The binder covers a surface made of one long helix, in which aromatic and threonine side chains lie among charged ones, together with neighboring loops and short helical stretches. This surface belongs to the target, an Activator of Hsp90 ATPase homologue 1/2-like C-terminal domain-containing protein from Bacteroidota.

Target sequence: MNNRIENTITINASPAIIWGALTQPMLMRQWMGEPEMEIEVHTDWQVNGPILISGFHHIKFENKGVVLQHDINSILEYSHFSSVSRLVDIPGNYSILRFILTPIENQTILRLTIDNFPTETIFKHLEFYWRTTITLIKEFIEKEMKVIPTTTISR

Starting minibinder, 68 residues: MSIIEEIIKKVKKQAEKLYEVVKENNTDEAKKLLFDFLRKSILYRGRDDPPTAELYDLLSKYMDKLEE

The binder meets the target mainly through its second and third helices and the loop between them. All structures and binding effects here are computed, not measured. Each mutant is made from, and compared with, the best design so far, called the baseline.

R39Y replaces a second-helix arginine that hydrogen-bonds to target Thr133 and the backbone of Trp31 and Met32 while resting against Thr132 and Leu136. Set against the baseline, the mutant is inferior in predicted binding and is dropped. It has no reliable pose, but a rigid ring presumably cannot reproduce arginine's spread of hydrogen bonds.

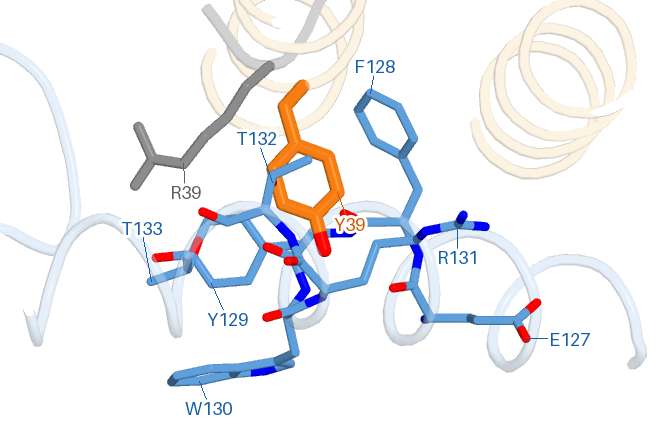
R39Y is overlaid on the earlier pose near target Tyr129, Thr132 and Thr133, with the old side chain gray, the new one orange and target residues blue. In every panel, a dashed line is a polar contact in that particular model; the text counts only contacts that most of the models share.

K32T, also in the second helix, changes a lysine that forms a salt bridge with target Glu139. The mutant is predicted to bind about equally, so the baseline stands. Threonine makes no lasting contact, which suggests the bridge contributes little.

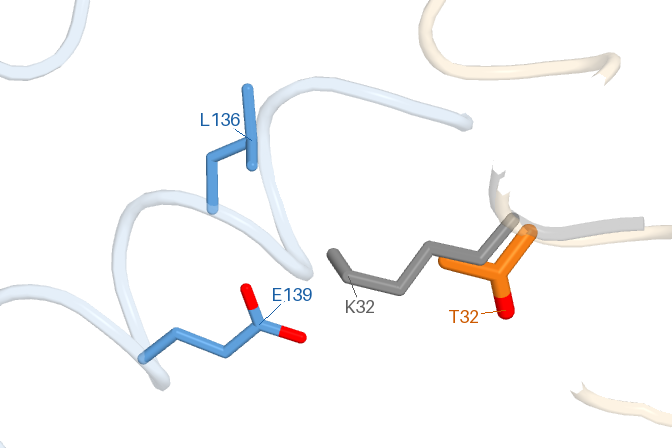
K32T is shown with target Leu136 and Glu139.

L43Y alters a loop leucine that lies against target Met37 and Tyr129. Relative to the baseline, it is predicted to favor complex formation and is carried forward. Tyrosine keeps both contacts, adds target His57 and hydrogen-bonds to that histidine through its own backbone. The larger ring probably fills this partly aromatic patch more fully.

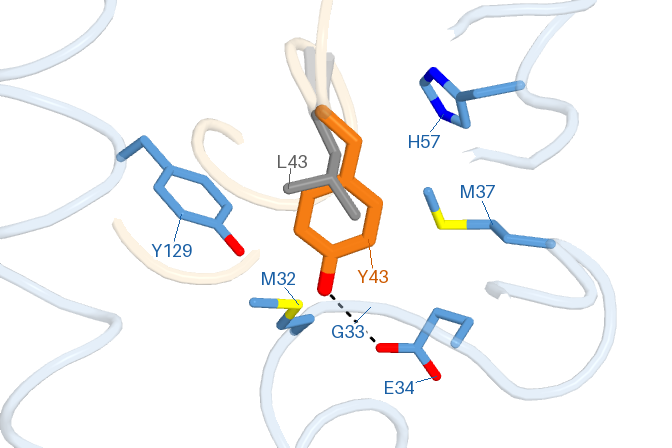
L43Y is shown with target Met37, His57 and Tyr129.

R39M exchanges the arginine, which retains its hydrogen bonds in this baseline and lies against target Tyr129, Thr132, Thr133 and Leu136. The mutant's computed binding proves far inferior, and no dependable pose emerges. Methionine is long and flexible but its side chain donates no hydrogen bonds, so length alone appears insufficient.

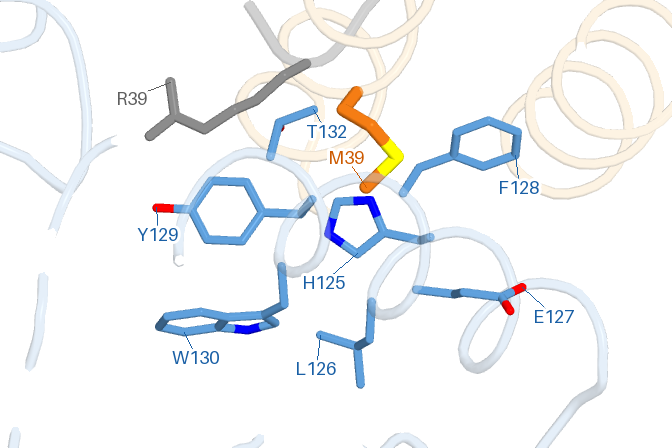
R39M is overlaid on the earlier pose near target Phe128, Tyr129 and Thr132.

D48K and D57N come together. In the binder's loop, Asp48 hydrogen-bonds to target Thr119 and Thr121 and pairs backbones with Ser85; in its third helix, Asp57 forms a salt bridge with target Lys124. The mutant is predicted to bind far worse and cannot be placed with confidence. Lysine's side chain cannot accept hydrogen bonds and asparagine lacks a charge, so either mutation could be responsible.

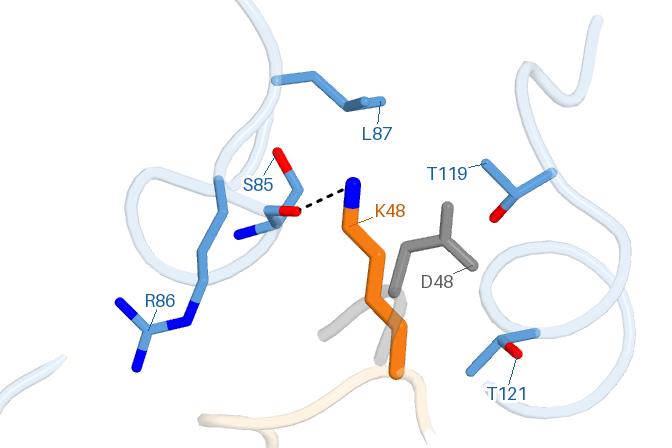
D48K is shown with target Ser85, Arg86, Thr119 and Thr121.

S60I changes a third-helix serine that only grazes target Lys124 and Phe128. In the model it seems to leave complex formation unaffected, and serine stays. Isoleucine does settle against target Lys124 and Glu127, but such charged neighbors may offer a hydrophobic group little reward.

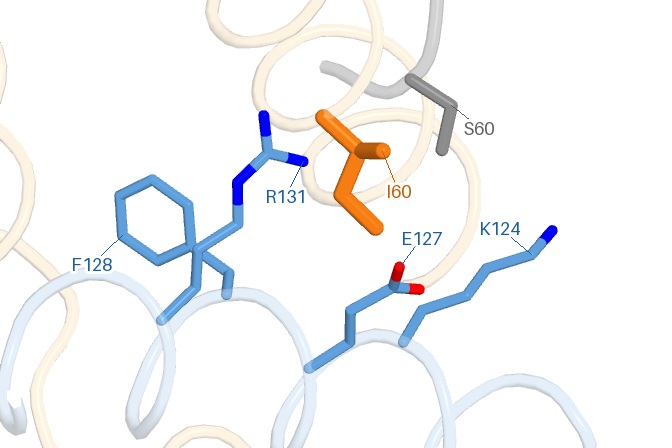
S60I is shown with target Lys124, Glu127 and Phe128.

R39V puts a short, branched side chain in place of the arginine that reaches target Trp31, Met32 and Thr133. Compared with the baseline, its predicted binding is far inferior. The pose is uncertain, though valine's lack of both reach and polar groups is a plausible cause.

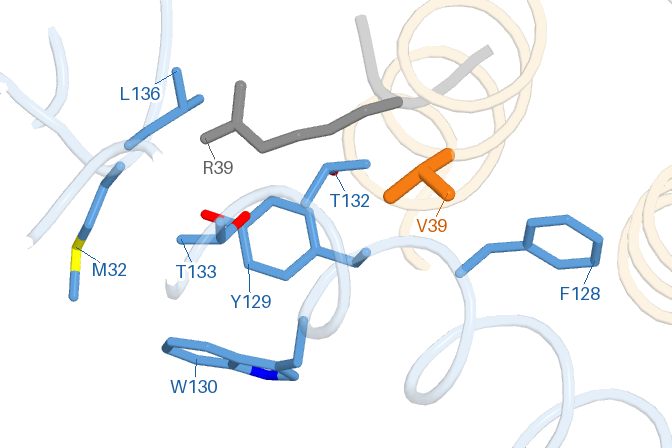
R39V is overlaid on the earlier pose near target Met32, Thr132, Thr133 and Leu136.

G46I is paired with Y56F. The loop glycine lightly brushes target Val84, Ser85, Ile122 and His125, while the third-helix tyrosine lies along target Thr121, Lys124 and His125 and hydrogen-bonds to the histidine. The mutant is expected to bind about equally and is not kept. Isoleucine contacts target His80, Ile122, His125 and Leu126, and its backbone bonds to Ser82 and Ser85. Phenylalanine loses the hydrogen bond but rests on target Lys124, His125 and Phe128, and binder Tyr44 gains target Ile53. A gain may offset a loss, or both mutations may be neutral.

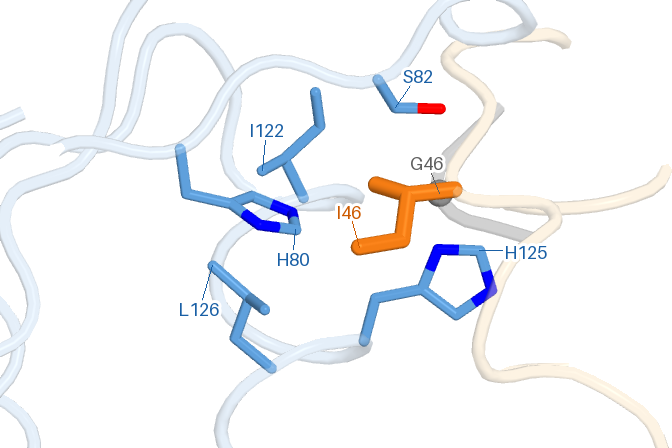
G46I is shown with target His80, Ser82, Ile122, His125 and Leu126.

M63K replaces a third-helix methionine that sits against target Phe128 and Arg131. Relative to the baseline, it is predicted to favor complex formation strongly, and it is adopted. Lysine keeps both neighbors; meanwhile binder Phe35 gains target Phe128, and binder Lys40 leaves target Glu34. These contacts do not explain so large a gain, especially with the new positive charge beside target Arg131.

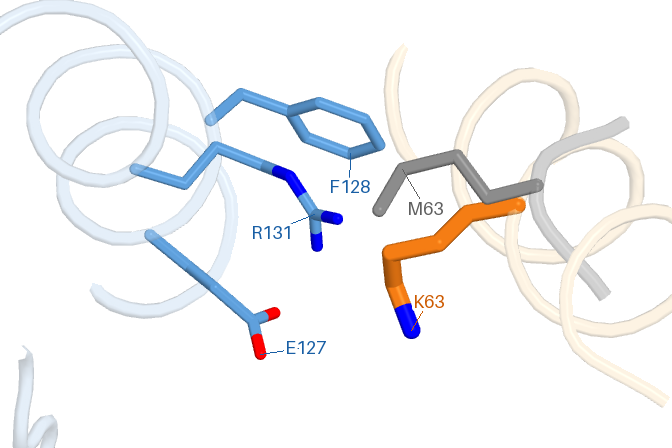
M63K is shown with target Glu127, Phe128 and Arg131.

L33A and A53I change a second-helix leucine with no persistent target contact and a third-helix alanine that just reaches target Thr121. Set against the baseline, the mutant is far superior in computed binding, and both mutations are carried forward. Binder Ala33 stays off the interface, while Ile53 meets target Glu120 and the pose shifts. Binder Phe35 moves from target Phe128 to Thr132 and Leu136, and binder Arg39 now bonds to the backbone of target Tyr129. Binder Ile7 and Leu38 lose their packing with target His58 and Phe128, respectively. The new seating may account for the gain, but neither mutation can be credited alone.

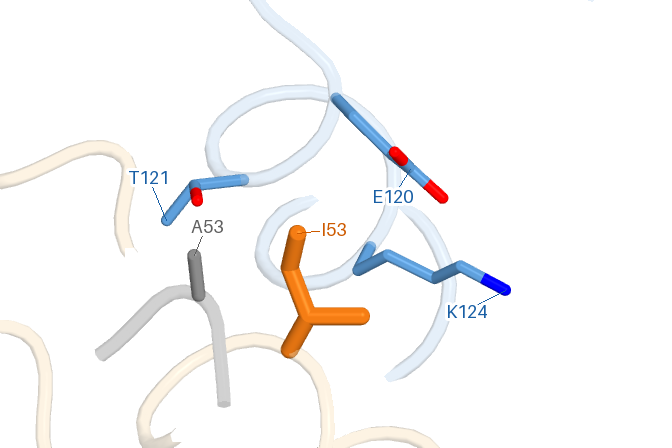
A53I is shown with target Glu120, Thr121 and Lys124.

R39S shortens the arginine, which now hydrogen-bonds to target Tyr129, Thr132 and Thr133 and leans on Leu136. The mutant is predicted to bind far worse. Serine hardly reaches target Thr132, and the binder shifts, bringing its Ile53 onto target Thr121. Polarity without length is apparently not enough.

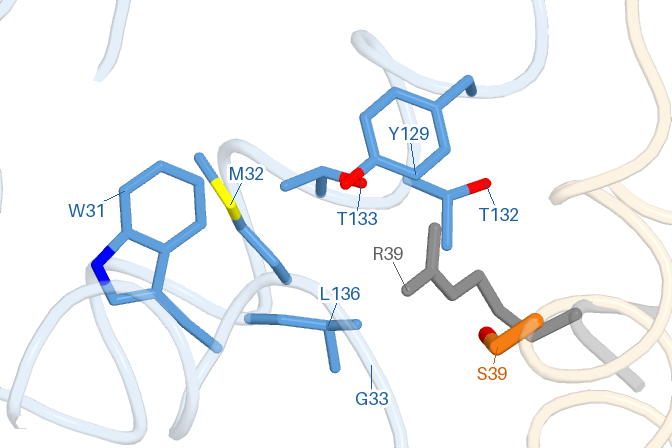
R39S is shown with target Tyr129, Thr132, Thr133 and Leu136.

G46R adds a side chain to the loop glycine, whose backbone now hydrogen-bonds to that of target Val84. As modelled, it seems to disfavor complex formation strongly. Arginine lies against target His125, the backbone bond disappears and the pose moves. Binder Tyr44 trades target Val84 and Thr121 for Met37 and His57, and binder Tyr43 loses target His58. Since isoleucine is tolerated here alongside Y56F in an earlier baseline, the cause may be arginine's charge or the changed seating more than bulk alone.

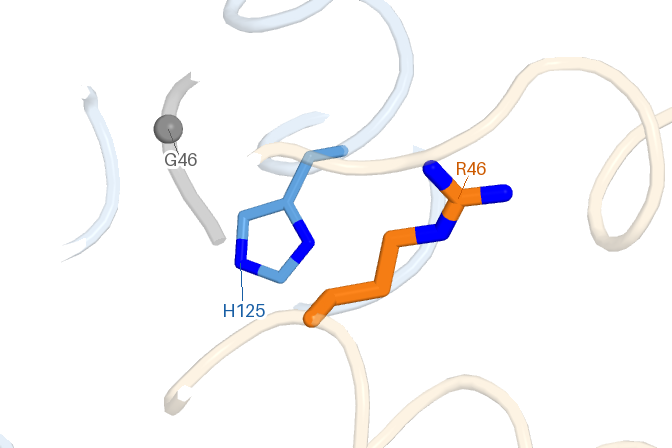
G46R is shown beside target His125, with the old binder overlaid on the new pose.

L38M and I53E alter a second-helix leucine that skims target Phe128 and the isoleucine resting on target Glu120. Against the baseline, predicted binding is far inferior. Yet methionine contacts target Phe128, and glutamate touches target Thr121 and forms a salt bridge with Lys124. Some earlier contacts return, but binder Phe35 loses target Leu136, binder Tyr43 loses target His58, and binder Arg39 loses its bond to the backbone of target Tyr129. Those losses, or an acid near target Glu120, may outweigh the additions; the two mutations cannot be separated.

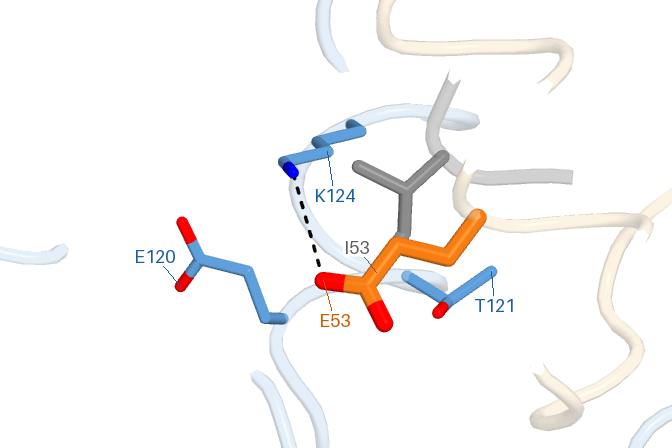
I53E is shown with target Glu120, Thr121 and Lys124.

F35V and D48L replace the second-helix ring lying on target Thr132 and Leu136 and the loop aspartate that touches target Thr119 and hydrogen-bonds to Thr121. The mutant is expected to bind far worse, and its placement is unresolved. Reduced packing from valine, lost hydrogen bonds from leucine, or both could be the reason.

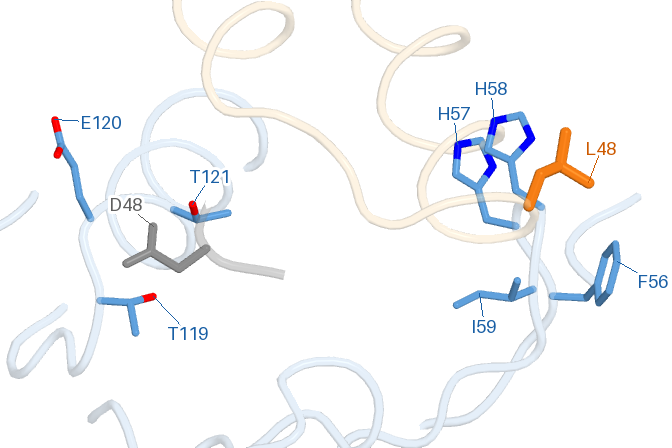
D48L is overlaid on the earlier pose, with target His57, His58, Thr119 and Thr121.

F35Y adds a hydroxyl to the same ring over target Thr132 and Leu136. Relative to the baseline, it is predicted to disfavor complex formation strongly. No trustworthy pose is available, but the hydroxyl may crowd the site or be buried without a partner.

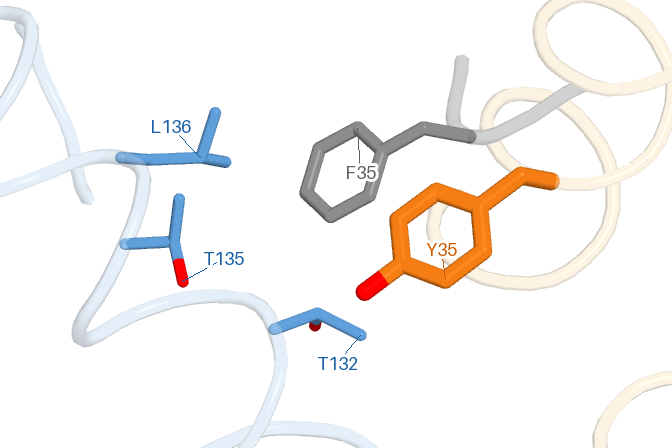
F35Y is shown with target Thr132, Thr135 and Leu136.

R47I and D64E change a loop arginine close to the like-charged target Arg86 and a third-helix aspartate salt-bridged to target Arg131. The mutant's computed binding is far inferior to the baseline's, with no settled pose. Removing an apparent repulsion while keeping an acid looks harmless, and the contacts do not reveal which mutation is costly.

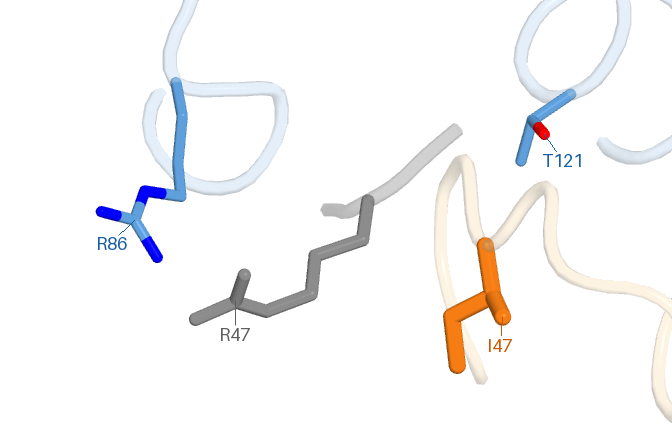
R47I is overlaid on the earlier pose near target Arg86 and Thr121.

The best design carries L33A, L43Y, A53I and M63K. It is predicted to bind far better than the start, with a confidently modelled interface.

Final sequence: MSIIEEIIKKVKKQAEKLYEVVKENNTDEAKKALFDFLRKSIYYRGRDDPPTIELYDLLSKYKDKLEE

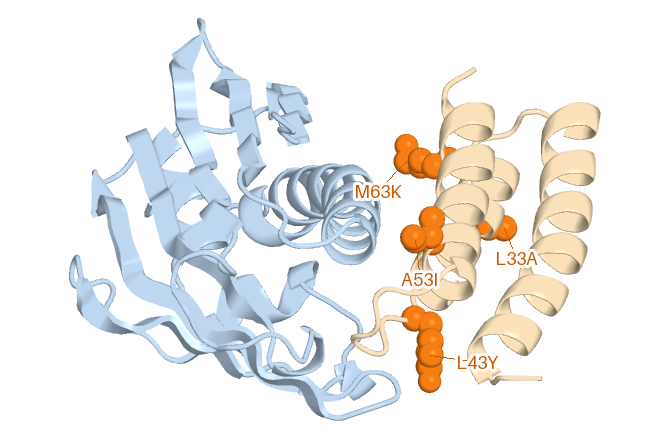
The final complex shows the target in pale blue and the binder in pale orange, with side chains that differ from the start as orange spheres.

The predictions most clearly favor arginine at binder position 39, long enough to lie along the target helix and able to hydrogen-bond to its Tyr129, Thr132 and Thr133. Tyrosine, methionine, valine and serine all fall short there. Next to it, position 35 favors phenylalanine over tyrosine against target Thr132 and Leu136.

In the binder's loop, the predictions prefer tyrosine to leucine at 43, where the ring ends up against target His58. The favored loop also keeps Ile42 on target Phe128 and Tyr129, binder Tyr44 and Gly46 against target Val84, and binder Asp48 bonded to target Thr121. Arginine at 46 is best avoided, and replacing Arg47 or Asp48 looks risky, although the evidence for those two comes only from paired mutations.

Along the binder's third helix, the favored arrangement has Ile53, introduced with Ala33, on target Glu120, binder Tyr56 and Leu59 over target Phe128, and lysine at 63. Binder Asp57 pairs with target Lys124, and binder Asp64 and Glu67 with target Arg131, though none of these acids is tested alone. Extra packing or a new salt bridge does not guarantee better predicted binding on this surface, and a nearby like charge is not reason enough to remove a residue.